# A nanobody against Pseudomonas oligoribonuclease

The starting design is a nanobody that lays CDR2, CDR3 and part of its framework against a largely helical patch of Pseudomonas oligoribonuclease.

Target sequence: MTRSQRRLPWLDLETTGFTELFDRRVYEHRILEIGAVVTDEHFTVLASTSIVIQQPMVRVLELSDEAVTRMHTNNGLFDEVVKSFTTLKAAEHQLIQFYRQNGVSKKVEPLCGSGIHFDRMFIEAQMPELHDFLYYRNLDISSVKEFLKTVSPSFEPSKRQQHRALPDILESVAEAKTYRALLAPLLEQD

Starting design: QVQLQESGGGLVQPGSSLRLSCAASGFTFSKYAMHWVRQAPGKGPEWVSLILASGNLSNYATSVKGRFSISRDNPSKTLYLQMNSLRPEDSAVYYCARSDPDDSNFLQTFENGGYRGQGTQVTVSS

Folding the sequences together gives this model.
């Protein structure tokens, strides 16, 4: 009898701004923080990490609009970016190692998160080794939420975003647990 | 050739204000973003504030936002820091520093003898 536990990679990015596909803005905007989590298939958190990326603060200030600047000043992220000495390349390698050490296999499990297509744009453009490590399919919690709203239009889970990568991805994991709890009784009968 | 000289420090009581100045020479001041960095005895350097070359945008460390104001006068090649509501924890040597726009690790460059002045002492004591 063979037992295997799935190990799901979760990821969230904090950046200098919104990225538009096909307009080159993803090449100009900067990644400021990476939050990553590994869960099992029940969405139990098995490991987590947070990496703040060194960035040229002159460019960060030029790229960030007033709302982004206020947010990342107030939540302390800009203070941490100024102090960081972790390059994006080093962070990419650290993240791949974090996933491997926690049982995530190359190109096996979907990348998990919320609005993950935005993260994928940055990953493909700026972290090509991580892009090559990750499987192409997504487990996007925002899509699950939108699906549930077609069944129950008043469905609105409470969520407070801090705009820090690790706390925000942990909220997404907690949201996924809620959805799993709703669905599991319907599907596990047998 | 690049010279930066800070002035305006002193001994003051909590709640006081001070205005620091930094005189720049030996480079085209208006082409460079400028920082204030402070360092208390026995501690590493702490970034305080940044202002872009044109003076149109600035930002502050969380610990000083709302109390400190950075400004520059490009014709006179002078950088300023207005410090209001001073606290004992603001006591430090204050440096002005020039940064390159693409320097991803400004504080390490500063520590390694990047373009900065000799500093001016600010002491806030009751």
């Amino acid at each position: 009898m063979t037992r295997s536990q799935r190990r799901l990679p979760w990821l969230d990015l904090e950046t200098t701004g919104f990225t538009e596909l096909f307009d080159r803005r993803v090449y100009e905007h900067r990644i400021l923080e990476i939050g990553a989590v590994v869960t099992d298939e029940h969405f139990t958190v098995l490991a987590s990490t947070s990496i703040v990326i060194q960035q040229p603060m002159v460019r960060v200030l030029e790229l960030s609009d007033e709302a982004v600047t206020r947010m990342h000043t107030n939540n302390g992220l800009f203070d941490e970016v100024v102090k960081s000495f972790t390059t994006l390349k080093a962070a990419e390698h650290q993240l791949i190692q974090f996933y491997r050490q926690n049982g995530v296999s190359k190109k096996v499990e979907p990348l998990c998160g919320s609005g993950i297509h935005f993260d994928r744009m940055f990953i493909e453009a700026q972290m090509p080794e991580l892009h090559d490590f990750l499987y192409y399919r997504n487990l996007d919690i925002s899509s699950v939420k939108e699906f549930l709203k077609t069944v129950s239009p008043s469905f609105e889970p409470s969520k407070r975003q801090q705009h820090r990568a690790l706390p925000d991805i942990l909220e997404s994991v907690a949201e996924a647990k809620t959805y799993r709890a709703l669905l599991a009784p319907l599907l596990e009968q047998d | 050739q690049v010279q930066l000289q800070e002035s305006g420090g002193g001994l003051v009581q909590p709640g006081s204000s001070l205005r620091l100045s930094c005189a720049a020479s030996g480079f085209t001041f208006s082409k460079y973003a400028m920082h204030w960095v402070r360092q208390a005895p026995g501690k590493g350097p702490e970034w305080v504030s940044l202002i872009l070359a044109s003076g149109n945008l600035s930002n502050y460390a969380t610990s000083v936002k709302g109390r400190f104001s950075i400004s520059r006068d490009n014709p006179s090649k002078t950088l300023y820091l207005q410090m209001n509501s001073l606290r004992p924890e603001d006591s430090a040597v204050y440096y002005c520093a020039r940064s390159d726009p693409d320097d991803s690790n400004f504080l390490q460059t500063f520590e390694n003898g990047g373009y900065r002045g000799q500093g001016t002492q600010v002491t806030v004591s009751s």

Numbering runs sequentially along each chain and follows no antibody scheme. All structures here are computed, and every change in binding reflects a prediction for that variant's interface rather than a measurement.

The target's Met57, Val58 and Leu61 form a hydrophobic ridge, covered by the binder's Ala33 from CDR1 and Leu50, Leu52 and Leu57 from CDR2. Nearby, binder Asn59 and Thr62 hydrogen-bond to target Thr73, and Thr62 also bonds to target Asp79. The binder's Trp47 and Leu107 meet target Val82. In CDR3, Asp102 forms a salt bridge with target Arg59, while Ser104 rests against a target loop.

## CDR3 at the target's Gln54 loop, and the edge of CDR2

The first step pairs S104L with N105Q in CDR3. With these mutations, the predicted affinity falls. Leu104 keeps the serine's contacts with target Gln54 and Gln55 and adds Pro56. Where Asn105 only grazes the target, Gln105 bonds to its Ser84 backbone and lies against its Phe85, and binder Phe106 reaches target Val82. These added contacts do not explain the loss, and the start remains the running best.

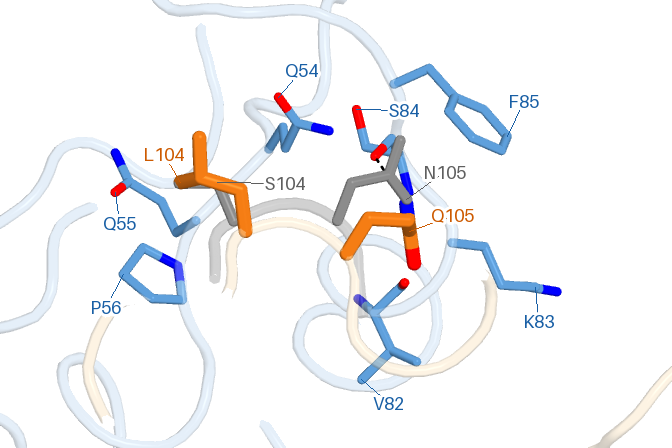
S104L and N105Q, with old side chains in gray, new ones in orange, and target residues including Gln54, Pro56, Ser84 and Phe85 in blue. In every panel, a dashed line is a polar contact in that particular model; only those that persist from model to model count as bonds in the text.

Next comes S104Q alone, which is predicted to bind far worse than the running best. Serine fits against target Gln54 and Gln55, but the glutamine variant cannot be placed reliably. Together with the leucine result, this suggests limited room for a long side chain.

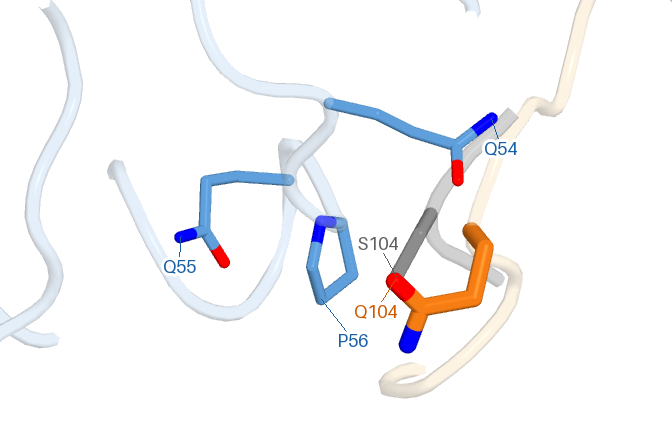
S104Q beside target Gln54, Gln55 and Pro56.

Following S58K in CDR2, the complex shows essentially unchanged predicted binding. Serine and lysine both just brush target Leu61, so the position probably contributes little. Binder Pro101 gains a contact with target Val58 without evident benefit, and the mutation is not kept.

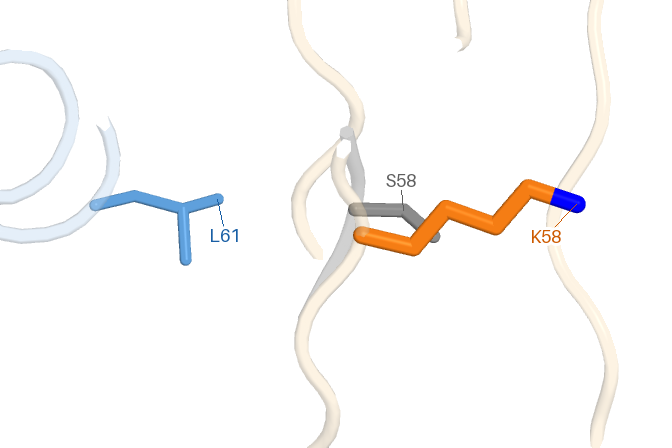
S58K near target Leu61.

For the variant carrying S104A and G114E in CDR3, the modelled interface binds better. Ala104 touches target Pro56 as well as Gln54 and Gln55, and binder Pro101 settles against target Val58. Position 114 has no stable target contact as either residue. A methyl group plausibly fits this loop without leucine's bulk, although neither mutation is tested alone. Both enter the running best.

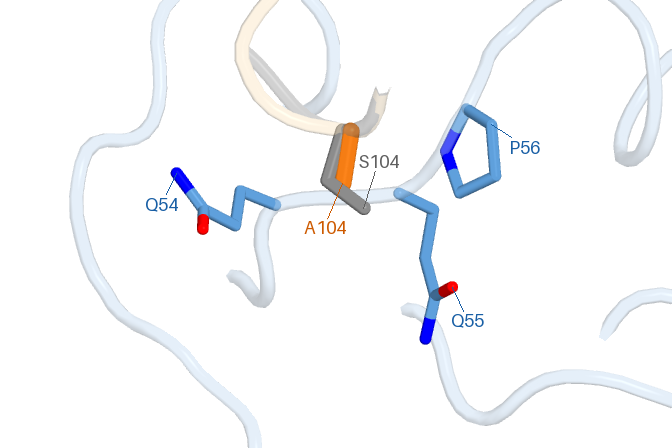
S104A beside target Gln54, Gln55 and Pro56.

## The Phe85 rim and the hydrophobic ridge

Binding by the next variant, with D103M and Q108V in CDR3, is predicted to trail the running best by a wide margin. Asp103 only skims target Gln55 and Pro56, and Gln108 skims target Phe85, yet the variant has no dependable docking geometry. Replacing two polar residues with hydrophobic ones may disturb the shape of CDR3, but their effects cannot be separated.

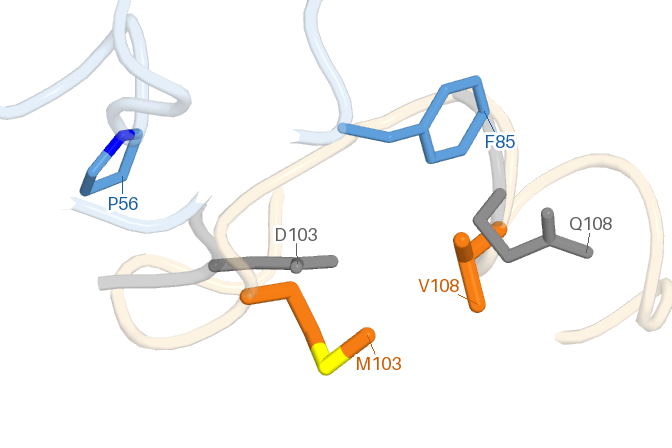
D103M and Q108V with target Pro56 and Phe85.

In terms of binding, Q108Y alone is expected to leave the binder inferior to the running best. Tyrosine could in principle stack on target Phe85, but its contact stays as marginal as glutamine's. The contacts offer no reason for the decline.

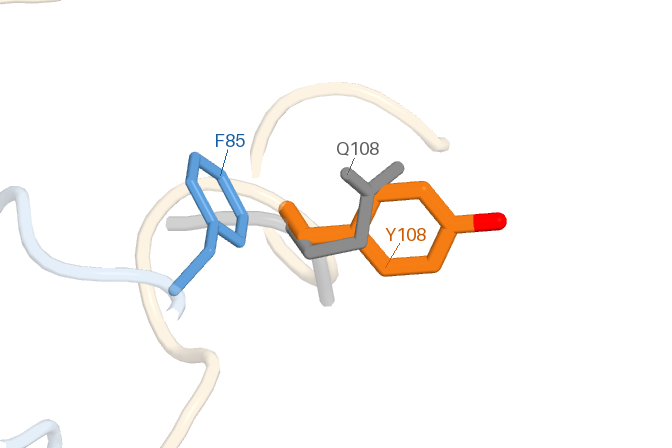
Q108Y near target Phe85.

With N59H in CDR2 and S99G in CDR3, the computed affinity drops sharply. In the running best, Asn59 lies against target Leu61 and Phe78 and bonds to Thr73, while Ser99 hardly reaches target Val58. The variant gives no trustworthy complex. A rigid imidazole might spoil the hydrogen bond, or glycine might loosen the base of CDR3.

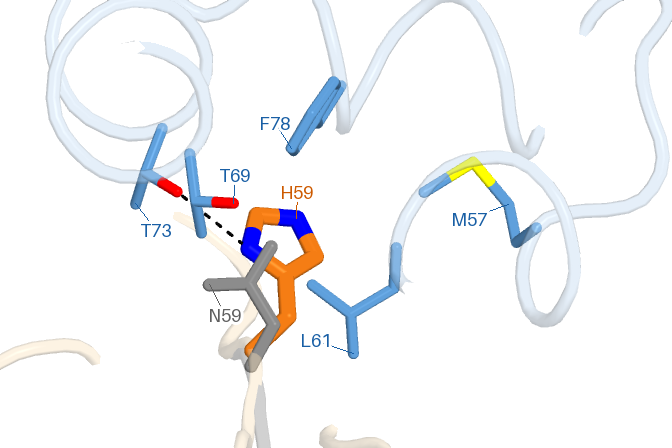
N59H among target Met57, Leu61, Thr69, Thr73 and Phe78.

Set against the running best, Q108S comes out worse in predicted binding. Serine, like glutamine, makes only glancing contact with target Phe85. Since a larger and a smaller residue both lose, glutamine may be supporting the binder's own loop.

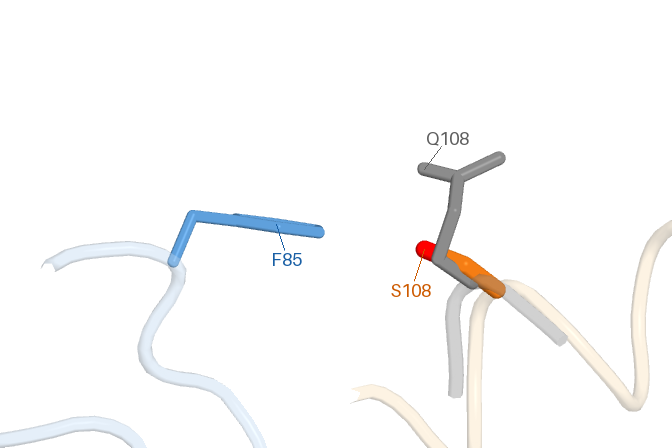
Q108S near target Phe85.

Following L50F in CDR2, the complex shows severely impaired predicted binding. Leu50 spans target Met57, Val58 and Leu61, and with phenylalanine there is no reliable placement. Both residues are hydrophobic, so the likely problem is shape: a broad, flat ring may not fit where the branched leucine does.

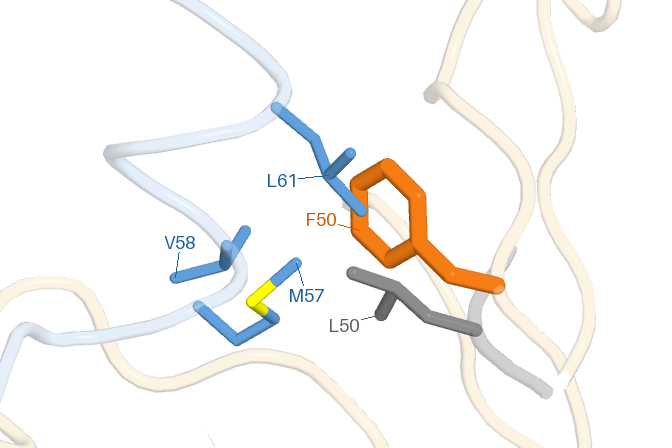
L50F with target Met57, Val58 and Leu61.

## Along CDR3 and across to CDR2

For the N112Q variant, the interface is predicted to bind better. This CDR3 position makes no lasting target contact as either amide, so the contacts do not account for the gain. An indirect effect on loop conformation is possible. Gln112 joins Ala104 and Glu114 in the running best.

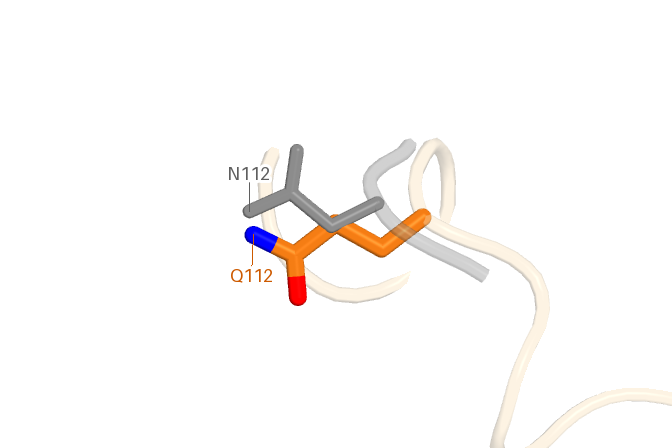
N112Q, with no target residue close enough to be drawn.

Predicted binding by the variant with N59L and P101L falls far behind the running best. Before the change, binder Asn59 touches target Leu61 and bonds to Thr73, and Pro101 in CDR3 rests on target Val58 and Arg59. Afterwards the binding mode is uncertain. Leucine's side chain cannot make that hydrogen bond, and removing proline may relax the loop, so either could be responsible.

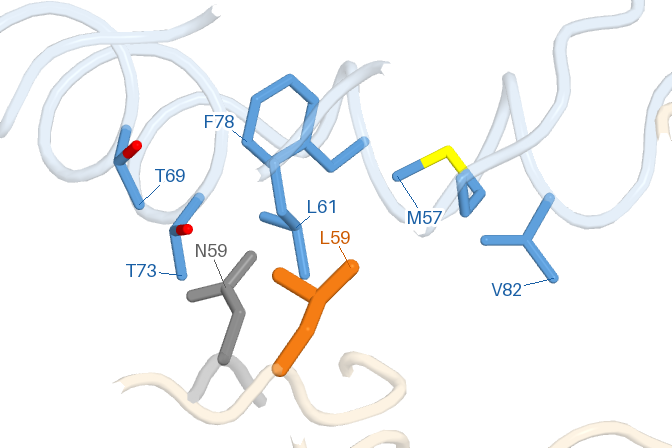
N59L among target residues including Leu61, Thr73 and Phe78.

Together, A104S and N105P are expected to make the binder much inferior to the running best. Ala104 sits on target Gln54, Gln55 and Pro56, and binder Asn105 now hydrogen-bonds to that Gln54, whereas the variant finds no convincing fit. The starting design docks with Ser104, so suspicion falls more on proline, which removes the amide and constrains the backbone. This step does not isolate it, however.

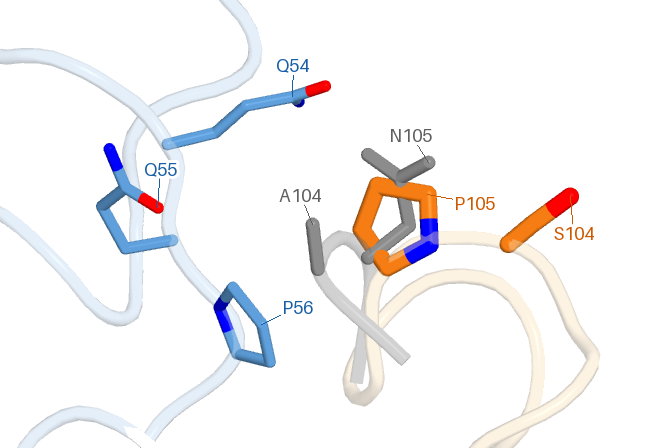
A104S and N105P, laid onto the earlier design's pose, beside target Gln54, Gln55 and Pro56.

With L107V in CDR3, the predicted affinity falls steeply. Leu107 lies against target Val82 and Lys83, and the valine variant cannot be positioned with confidence. Valine is shorter and branches closer to the backbone, so it probably lacks the reach this contact needs.

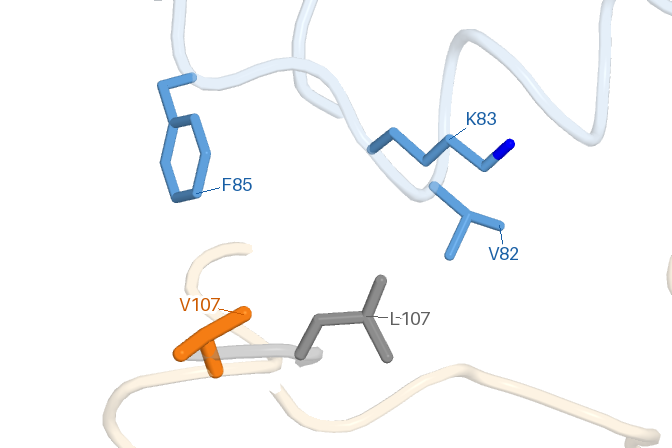
L107V with target Val82, Lys83 and Phe85.

The L52F step, in CDR2, gives far worse computed binding than the running best. Leu52 covers target Val58, Leu61 and Glu62, while phenylalanine leaves the complex poorly defined. As at binder position 50, the ridge seems to suit an aliphatic side chain better than a bulky ring.

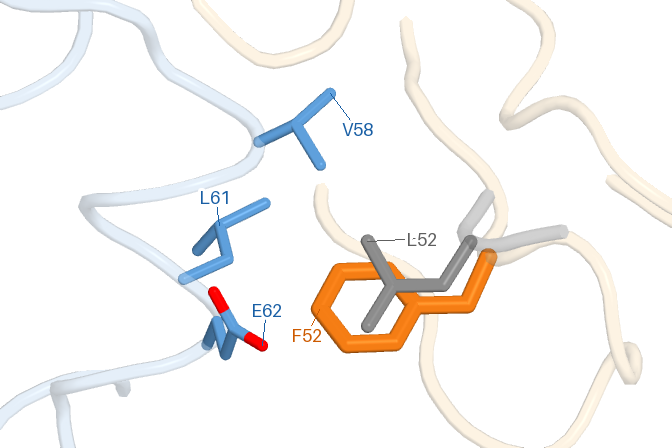
L52F with target Val58, Leu61 and Glu62.

Following T109R in CDR3, the complex shows impaired modelled binding. Neither threonine nor arginine holds a target contact, and neighbouring binder Gln108 actually gains packing against target Phe85. The contacts leave this loss unexplained.

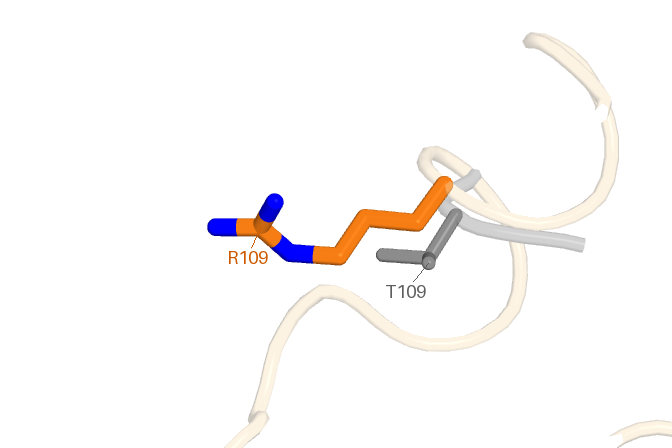
T109R, with no target residue near enough to be shown.

## Between the target's Leu61, Thr73 and Phe78

For the N59T variant, the interface is computed to bind better. Threonine preserves asparagine's contact with target Leu61 and its hydrogen bond to Thr73, and also meets Phe78. Asparagine reaches that ring in an earlier design, but not in the one compared here. A hydroxyl and a methyl on one compact side chain plausibly suit this partly polar, partly hydrophobic site. Thr59 is carried forward.

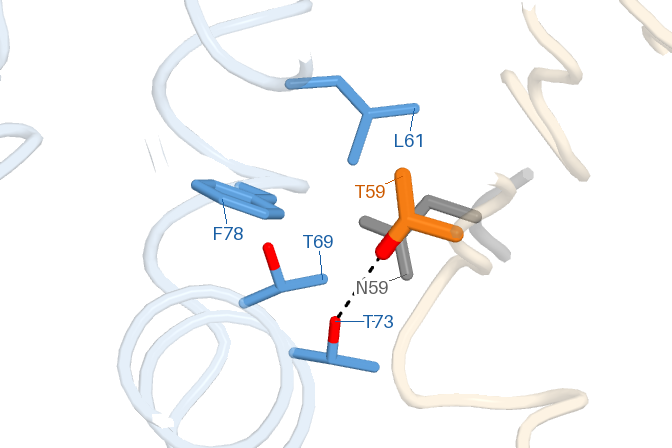
N59T among target Leu61, Thr69, Thr73 and Phe78.

Binding by the variant with L57I and T59W in CDR2 is predicted to lag far behind the running best. Ile57 retains little of leucine's contact with target Leu61. Trp59 spreads over target Met57, Leu61, Phe78 and Val82 but gives up the hydrogen bond to Thr73. Binder Trp47 and Asp102 gain packing on target Met57 and Arg59, respectively. However, binder Thr62 loses its bond to the target's Thr73 backbone, and binder Leu107 leaves target Val82. The indole may be wedging the surfaces apart, though L57I could share the blame.

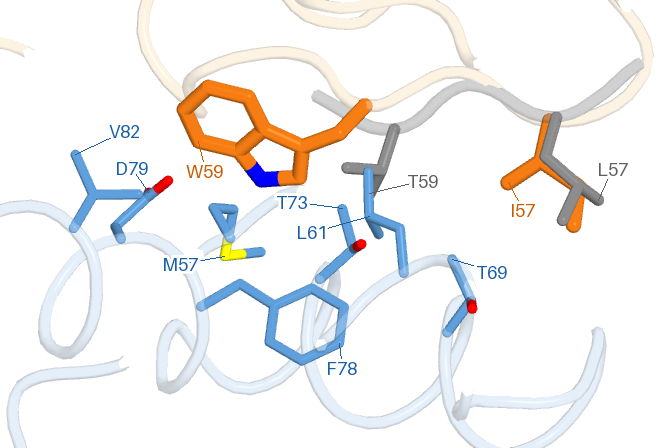
T59W and L57I with target residues including Met57, Leu61, Thr73, Phe78 and Val82.

## The whole interface

The best design overall carries N59T, S104A, N112Q and G114E. It is predicted to bind far better than the start, with a confidently modelled interface.

Final design: QVQLQESGGGLVQPGSSLRLSCAASGFTFSKYAMHWVRQAPGKGPEWVSLILASGNLSTYATSVKGRFSISRDNPSKTLYLQMNSLRPEDSAVYYCARSDPDDANFLQTFEQGEYRGQGTQVTVSS

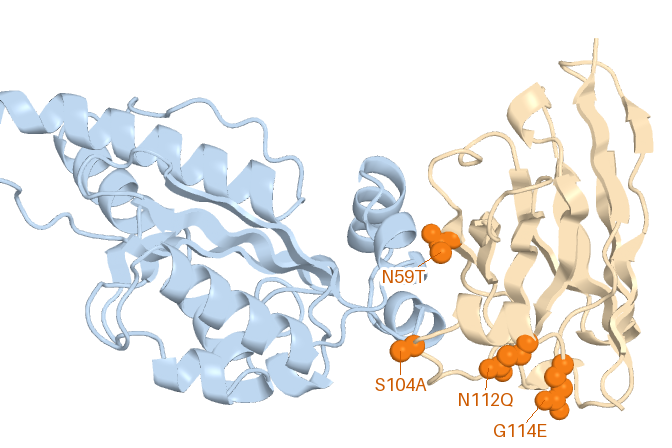
The final complex, with the target in pale blue, the binder in pale orange, and side chains that differ from the start as orange spheres.

The predictions favor aliphatic cover for the target's Met57, Val58 and Leu61 ridge, supplied by binder leucines 50, 52 and 57 alongside Ala33 and Pro101. Target Val82 is served by binder Trp47 and a full-length leucine at 107. Binder position 59 does best with a compact residue that both packs and hydrogen-bonds to target Thr73, and position 104 appears to want a small one. The favored design also keeps its other polar anchors: binder Thr62 to target Thr73 and Asp79, Lys65 to target Asn74, Asp102 to target Arg59, and Asn105 to target Gln54.

The predictions disfavor phenylalanine at binder positions 50 and 52, valine at 107 and long side chains at 104. Histidine, leucine and tryptophan at 59 and proline at 105 also fare poorly, though only in paired mutations. CDR3 residues with little or no target contact still matter, with glutamine preferred at 108 and 112, and threonine over arginine at 109. On this surface, close fit and intact hydrogen bonds appear to count for more than extra contacts from larger side chains.